Q: What is the target?

A: It is a DUF5348 domain-containing protein from Bacillota, possibly just one domain of it. The site consists mostly of strands, with hydrophobic patches beside charged side chains.

Q: The target sequence is: MHHVHQLVYCPSSKRWHAYEGENYCCPILAGDVICIRVQDRYFPARVERDTRWYLLIGDDKFVLHPKQKYDTILLF

The starting antibody Fv is: VH: EVQLQQSGAELVKPGSSVKISCKTSGDTFTFSDMNWVKQSHGKSLEWIGNIDLGSGDTRYNQKFKGKATLTVDKSSSTAYIQLNSLTSEDSAVYYCARWTYYADDDIHGLKIYWGQGTTLTVSS VL: DIVMTQSPASLSASVGDTVTITCRASEFIYKRFTWYQQKQGGSPQLLVYAASNLADAVPSRFSGSGSGTQFSLKINRLQPEDFGTYYCQHFFNSVQAFGGGTKLEIK

A model of the two together, with the target as the first chain:
Amino acid sequence: MHHVHQLVYCPSSKRWHAYEGENYCCPILAGDVICIRVQDRYFPARVERDTRWYLLIGDDKFVLHPKQKYDTILLF
Amino acid sequence: EVQLQQSGAELVKPGSSVKISCKTSGDTFTFSDMNWVKQSHGKSLEWIGNIDLGSGDTRYNQKFKGKATLTVDKSSSTAYIQLNSLTSEDSAVYYCARWTYYADDDIHGLKIYWGQGTTLTVSS
Amino acid sequence: DIVMTQSPASLSASVGDTVTITCRASEFIYKRFTWYQQKQGGSPQLLVYAASNLADAVPSRFSGSGSGTQFSLKINRLQPEDFGTYYCQHFFNSVQAFGGGTKLEIK
Repeated sequence: MHHVHQLVYCPSSKRWHAYEGENYCCPILAGDVICIRVQDRYFPARVERDTRWYLLIGDDKFVLHPKQKYDTILLF
Repeated sequence: EVQLQQSGAELVKPGSSVKISCKTSGDTFTFSDMNWVKQSHGKSLEWIGNIDLGSGDTRYNQKFKGKATLTVDKSSSTAYIQLNSLTSEDSAVYYCARWTYYADDDIHGLKIYWGQGTTLTVSS
Repeated sequence: DIVMTQSPASLSASVGDTVTITCRASEFIYKRFTWYQQKQGGSPQLLVYAASNLADAVPSRFSGSGSGTQFSLKINRLQPEDFGTYYCQHFFNSVQAFGGGTKLEIK
């Protein structure tokens, strides 16, 4: 059973948080590995932060935009 | 199936250095980290650090910074740990453990594969 | 640093028994948590990841549970091949640490 979570940026904590529907689950931490949905497929990604939050998918760097919501599956 | 083969046992003198290898077989480097773990005789496991097999990025337990250096040679599919300035406290079994993250259709998860261990004995 | 407190340190049980091993994290880690089995003379092997997901080929008599700070591994109908040492581990905030281990001895 794999539950889809939604990542939502919290401006006050300056961190991404995972929700299942309206239910809060946990904060996302730098170094976490998650599966991120791109179009109709999920890809493993490492969450990282320097001045901005981004995902590493292989060698590619994808900045997470604070106003966007992302579908994910937690690998933890 | 992924298999990890470590180099053989080492008997070395204090003050020297040693390099232990961990060769992976049977696949490409999909999204994977190689972790290194120390187990002193009759004691618990201690995480040393890991290396992203794709990017070469490393992370270390603070206790092992300066003691251990992790590298990977993609062309031979081999990860390495180098241990410097050896003392008797470094005598232990050293394991490599490959963490492989996957997503395929609706199947996703984490697989962890362990090497057989390499015994290091530091003796004067 | 997050400390993993694993108990009991050792446990003796008979074939057919049900046993439970516990691990407590000193801080909230959600489900960033694994269980390993190490048989004598062998390498550790993954049993459970993300607190409750059984690894491939692990018998269903093993089950993991917990979230946050409290975690348990339950073994039903203990078999002779289940003896060995069990370790918990967290992987929180780009760091990892193991519990002290639980040695399971079969009577």

How do they meet?

A: All structures and binding effects here are computed, not measured. Numbering is sequential along each chain; H: and L: mark the antibody's heavy and light chains, and unprefixed residues are the target's. The heavy chain covers Val33, Cys35 and Pro44 and pairs charges with Arg46 and Glu48. The light chain meets Leu29, Asp32 and Phe76.

Q: What does H:S55N + L:F91N + L:S94G + L:V95H do?

A: It is predicted to be neutral. L:Asn91 only grazes Phe76, and L:Gly94 loses serine's hydrogen bond to the Ala30 backbone. The pose shifts, and new packing against Cys25, Pro27 and Leu56 may compensate. The starting design stays.

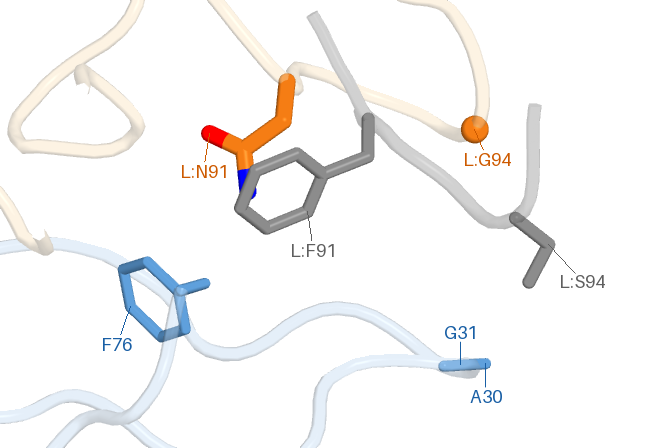
L:F91N + L:S94G near Ala30, Gly31 and Phe76, with old side chains gray, new ones orange and target residues blue. The close-ups each come from a single predicted structure, whose polar contacts are dashed; the text counts only contacts that most of the models share.

Q: And H:D57R + H:H108F?

A: The modelled interface improves, making this the best design so far. In CDR-H2, H:Arg57 forms a salt bridge with Glu48, which aspartate could not. In CDR-H3, H:Phe108 keeps histidine's contacts with His2, Cys35 and Ile73 and adds Tyr42, plausibly suiting this largely hydrophobic patch. Either substitution could be responsible, and both carry forward.

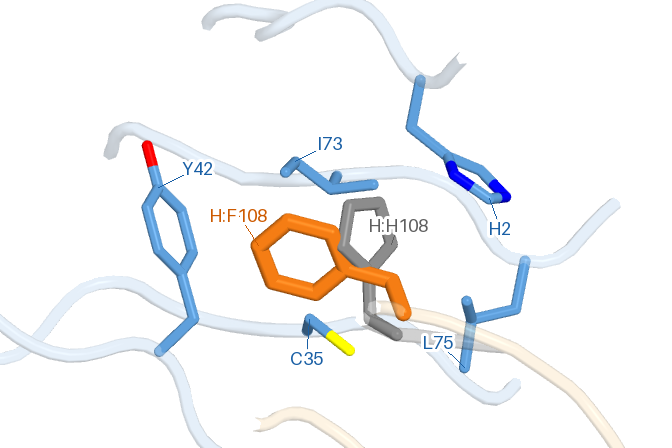
H:H108F near His2, Cys35, Tyr42 and Ile73.

Q: What about H:D33T + H:F108H?

A: Predicted affinity decreases. In CDR-H1, threonine gives up the salt bridge from H:Asp33 to Arg46, while H:His108 loses Cys35 and Tyr42. Both losses may contribute.

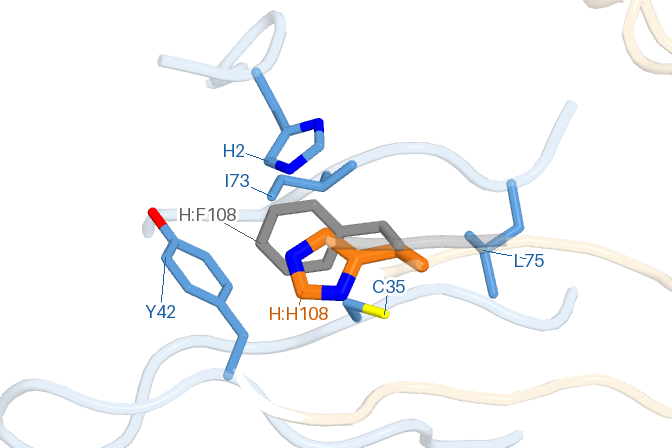
H:F108H near Cys35, Tyr42 and Ile73.

Q: How does H:F31L + H:D33N + H:Y102R + L:Y30Q fare?

A: It is strongly disfavored by the calculation. Uncharged H:Asn33 lets go of Arg46, H:Leu31 loses Val33, and L:Gln30 loses Cys25. H:Arg102 lacks even tyrosine's faint contacts. The broken charge pair is a plausible cause, though not isolated.

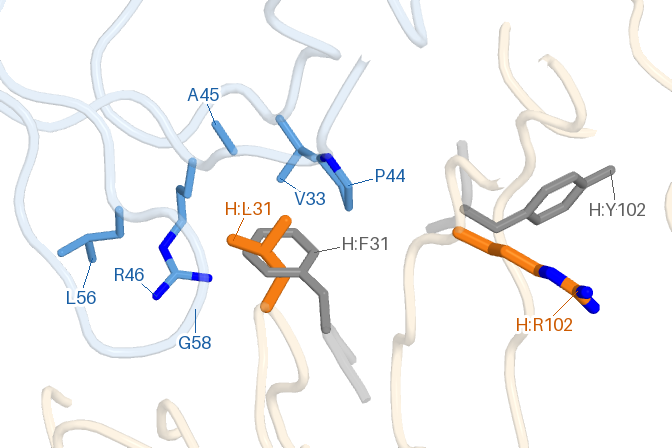
H:F31L + H:Y102R near Val33, Pro44 and Arg46.

Q: And H:F31W + H:Y101L?

A: This candidate underperforms in silico. The bulkier H:Trp31 loses Ala45, yet H:Leu101 keeps Val33 and Leu75 and adds Cys35 and Pro44. The contacts do not readily explain the decline.

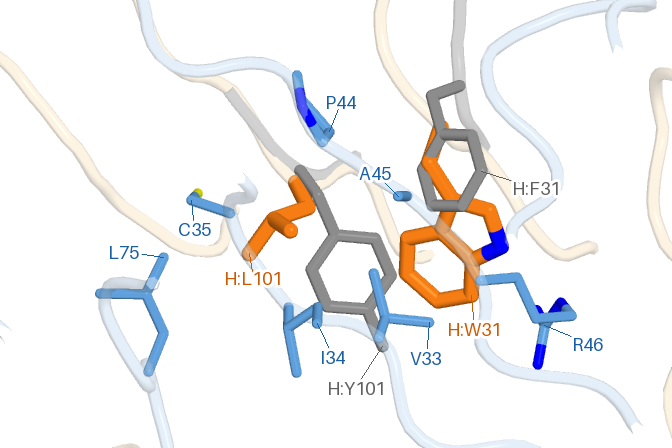
H:F31W + H:Y101L near Val33, Cys35, Pro44 and Leu75.

Q: What happens with H:R59Y + L:N93D?

A: Predicted affinity is essentially unchanged. H:Tyr59 trades a salt bridge to Glu48 for a hydrogen bond, but removes a positive charge near Arg46, perhaps an even exchange. Position L:93 remains peripheral.

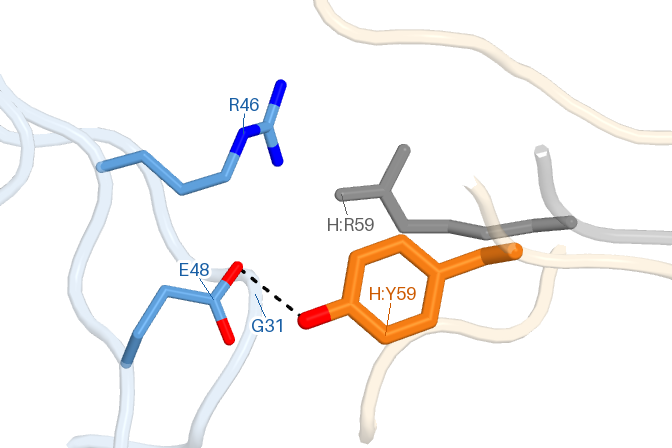
H:R59Y near Arg46 and Glu48.

Q: And H:Y102F + H:D104G?

A: The calculation has no preference. Either ring at H:102 only brushes the target, and neither residue at H:104 makes a lasting contact, so little seems to be at stake.

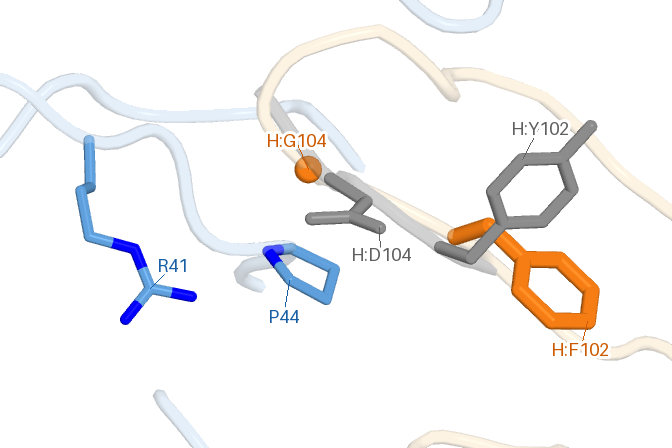
H:Y102F + H:D104G near Arg41 and Pro44.

Q: What about H:F31Q + H:Y102R + L:F28I + L:R32V?

A: It is predicted to be highly deleterious. No reliable pose emerges, so the new contacts are unknown. In the best design so far, L:Arg32 of CDR-L1 pairs with Asp32, hydrogen-bonds to the Pro27 backbone and lies against Leu29 and Phe76. Valine cannot supply those polar bonds, though the other substitutions may also matter.

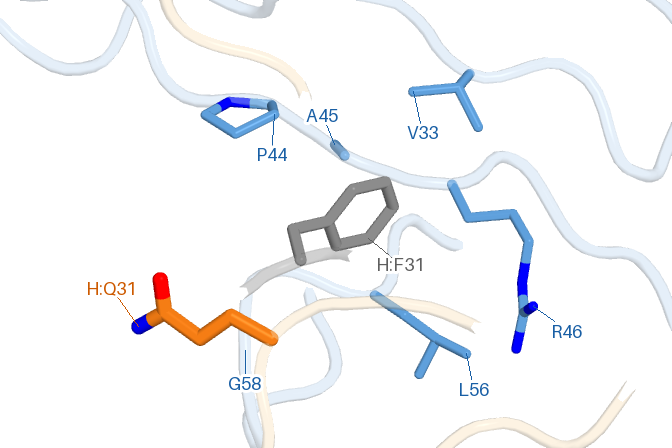
H:F31Q near Val33, Pro44 and Arg46.

Q: How does H:R57M + H:Y102F compare?

A: It performs about equally in silico. H:Met57 replaces the Glu48 salt bridge with packing against Glu48 and Leu56, while H:Lys74 gains a bridge to Asp59. H:Phe102 stays marginal. A positive charge at H:57 therefore looks dispensable.

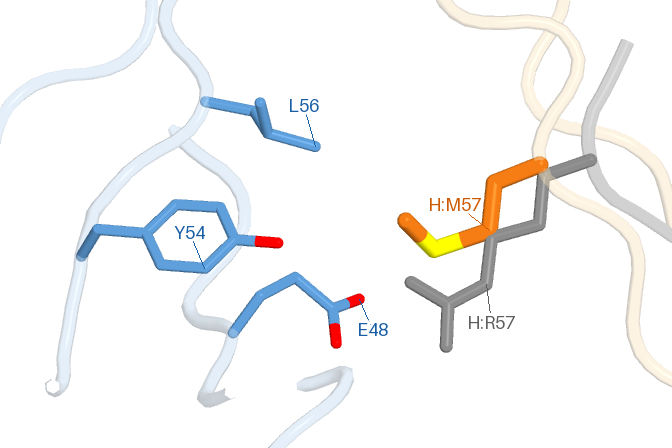
H:R57M near Glu48, Tyr54 and Leu56.

Q: And H:D33T + L:F28M + L:Y30V + L:F91V?

A: The modelled interface deteriorates. Both small valines lose Phe76, which the aromatic rings reach. Arg46 loses its salt bridges to H:Asp33 and H:Asp52, and the pairing of H:Arg59 with Glu48 also breaks, so the damage may have several sources.

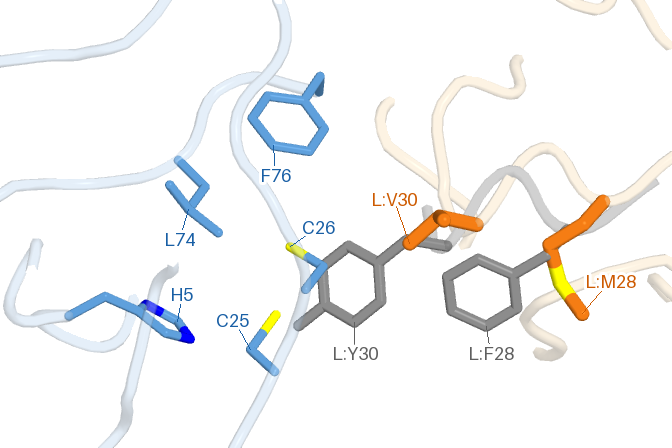
L:Y30V + L:F28M near Cys25, Cys26 and Phe76.

Q: What does H:F31Q + H:A103I + L:Y30L + L:N53L do?

A: It is predicted to be neutral. H:Gln31 retains only Pro44, L:Leu30 loses Cys25, and L:Leu53 drops a hydrogen bond to His2. In possible compensation, the larger H:Ile103 reaches Cys35, and H:Arg57 gains a salt bridge to Asp50.

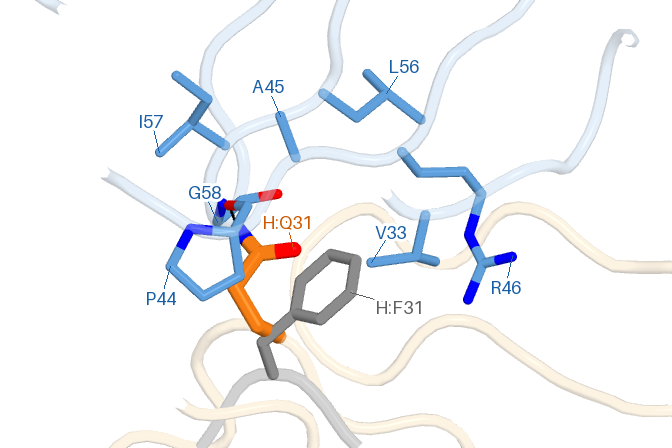
H:F31Q near Val33, Pro44 and Ala45.

Q: And H:F108H + L:F33L + L:V95H + L:Q96E?

A: The calculation disfavors it. H:His108 still lies against Cys35, Tyr42 and Ile73, but exchanges packing with His2 for a backbone hydrogen bond. Its more polar ring may suit the patch less well. The altered light-chain positions make no stable target contact, though indirect effects are possible.

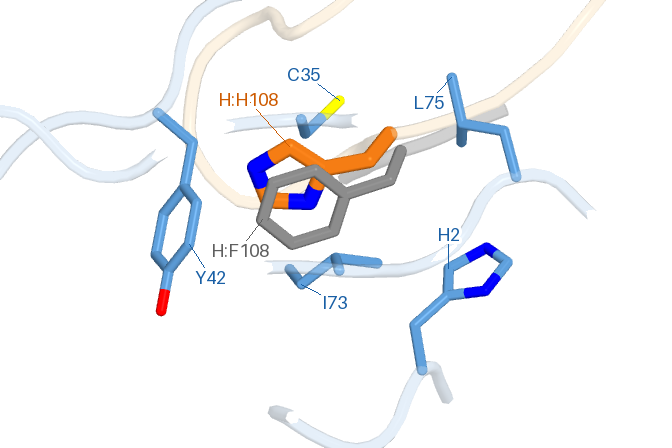
H:F108H near His2, Cys35 and Tyr42.

Q: What about H:F31Y + H:A103L?

A: Predicted affinity holds steady. H:Tyr31 hydrogen-bonds to the backbones of Pro44 and Gly58 but loses Val33 and Arg46, while H:Leu103 swaps Pro44 for Cys35. Gains and losses appear to cancel.

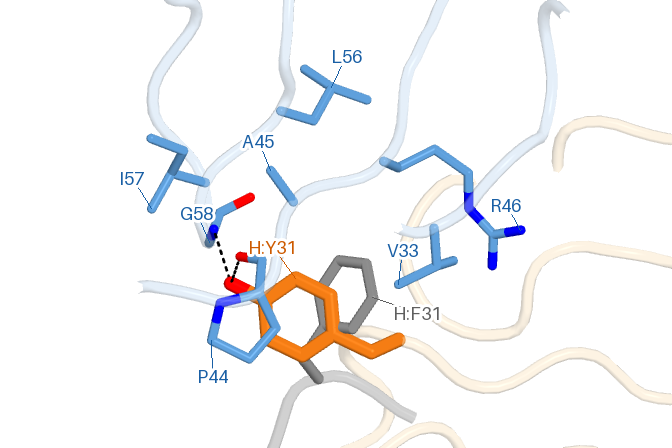
H:F31Y near Pro44, Ala45 and Gly58.

Q: How does H:G109S + L:F92Y + L:N93G + L:Q96R fare?

A: Predicted affinity increases, and all four substitutions carry forward into the best design so far. In CDR-L3, L:Tyr92 rests on Leu29 as phenylalanine does, and L:Gly93 skims the stretch from Leu29 to Asp32. H:Ser109 only grazes Leu75, and L:Arg96 makes no lasting contact. Glycine might let the loop settle better, but the contacts offer no clear explanation.

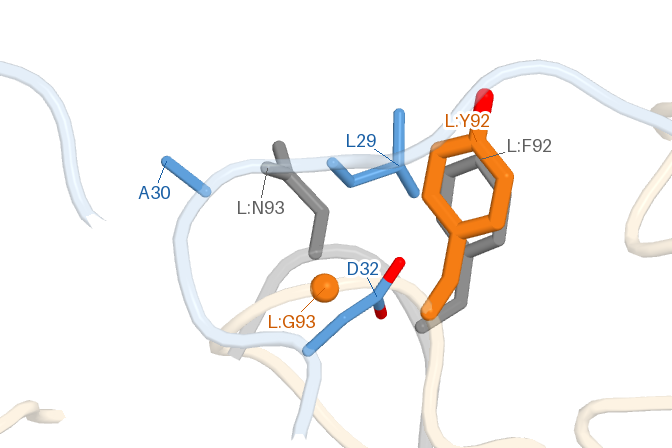
L:N93G + L:F92Y near Leu29, Ala30 and Asp32.

Q: And L:R32F + L:Y49W?

A: This candidate underperforms badly in silico, with no dependable pose. Phenylalanine cannot reproduce the bonds from L:Arg32 to Asp32 and the Pro27 backbone, which is the likely problem. Added bulk at framework position L:49, previously just brushing His2 and Leu75, could also interfere.

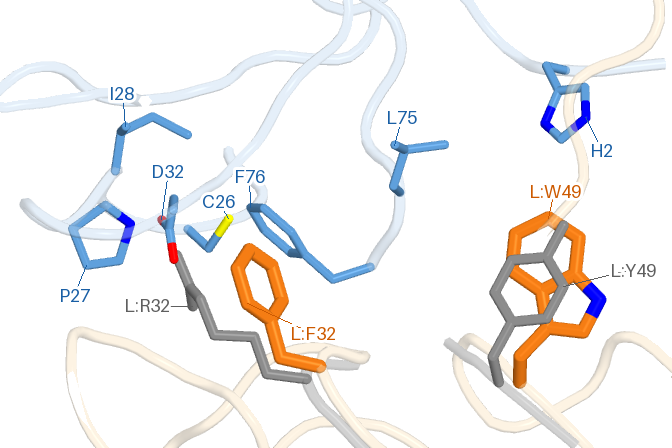
L:R32F + L:Y49W laid onto the earlier design's pose, near His2, Pro27, Asp32 and Phe76.

Q: What happens with H:D33L + H:A103G + H:F108Y + L:Y30L?

A: The modelled interface deteriorates sharply, and the pose shifts. H:Leu33 touches Arg46 without pairing its charge, and H:Gly103 loses alanine's packing against Cys35, Tyr42, Phe43 and Pro44. H:Tyr108 leaves His2 and Ile73 for Pro44 and the Tyr42 backbone, while L:Leu30 keeps only Cys26. No single loss can be blamed.

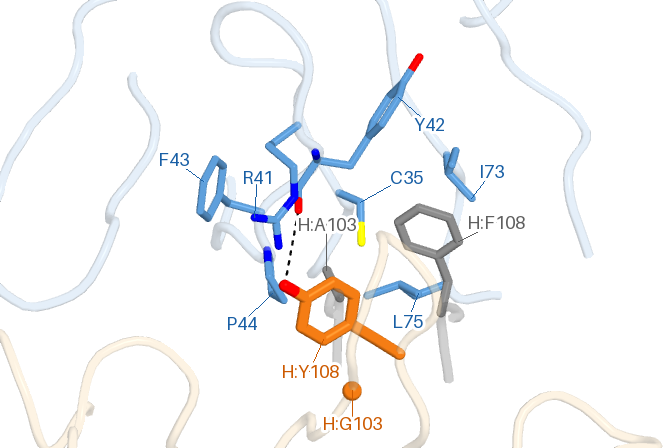
H:F108Y + H:A103G near Cys35, Tyr42 and Pro44.

Q: And H:F31V + H:S32D + H:F108H + L:G93N?

A: It is predicted to be deleterious. The contacts say little about why: H:His108 keeps phenylalanine's partners, H:Val31 loses Gly58 but gains others, and H:Asp32 makes no steady contact. Added polarity at H:108 or lost flexibility at L:93 might be responsible.

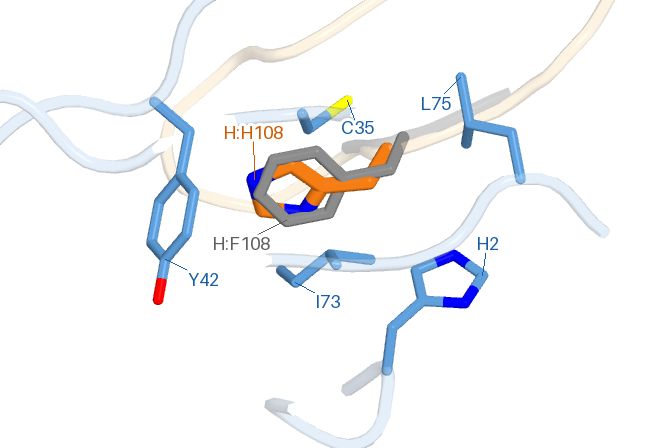
H:F108H near His2, Tyr42 and Ile73.

Q: What about H:F31V + H:I107N + L:G93S + L:S94D?

A: The calculation rates it about the same. H:Val31 keeps Pro44 and trades Gly58 for Val33. The other positions touch the target faintly at most, which may explain their tolerance, and glycine at L:93 appears not to be essential.

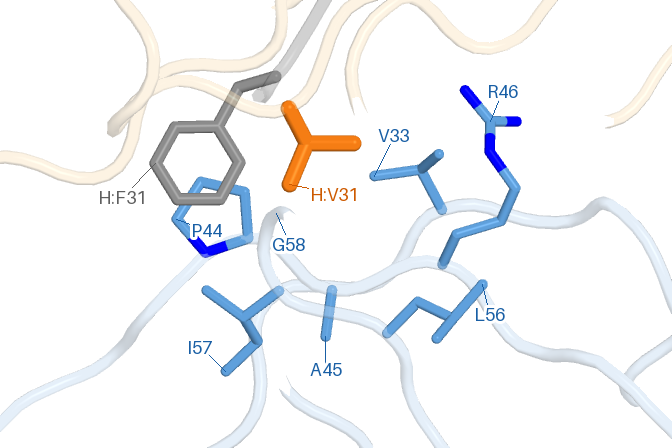
H:F31V near Val33, Pro44 and Gly58.

Q: Which design is best overall?

A: The one carrying H:D57R + H:H108F + H:G109S + L:F92Y + L:N93G + L:Q96R. It far outperforms the start in silico, and its interface is confidently modelled.

Its sequence is: VH: EVQLQQSGAELVKPGSSVKISCKTSGDTFTFSDMNWVKQSHGKSLEWIGNIDLGSGRTRYNQKFKGKATLTVDKSSSTAYIQLNSLTSEDSAVYYCARWTYYADDDIFSLKIYWGQGTTLTVSS VL: DIVMTQSPASLSASVGDTVTITCRASEFIYKRFTWYQQKQGGSPQLLVYAASNLADAVPSRFSGSGSGTQFSLKINRLQPEDFGTYYCQHFYGSVRAFGGGTKLEIK

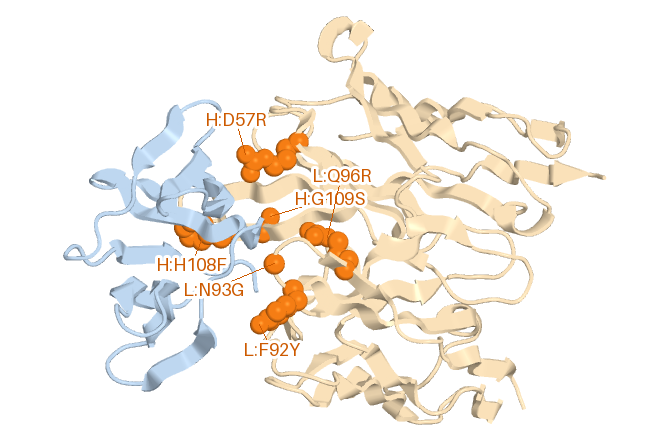
The whole final complex, with the target pale blue, the binder pale orange and side chains that differ from the start as orange spheres.

Q: What does this target want from a binder?

A: The predictions favor matched charges around hydrophobic packing, although substitutions always come in groups here, so each position's role is inferred. They favor aspartate at H:33, joining H:Asp52 against Arg46, and arginine at L:32 against Asp32 and the Pro27 backbone. They also favor phenylalanine at H:108 on Cys35, Tyr42 and Ile73. Every candidate that removes H:Asp33, L:Arg32 or H:Phe108 underperforms in silico.

Elsewhere the calculation is more permissive. Glu48 pairs with arginines at H:57 and H:59, but methionine at the former or tyrosine at the latter is tolerated. Position H:103 accepts nonpolar alanine, isoleucine or leucine, and H:31 accepts varied side chains over Pro44 in some combinations. The predictions argue against combinations that put glycine at H:103, put arginine at H:102, or strip the rings of both L:Tyr30 and L:Phe91 from Phe76.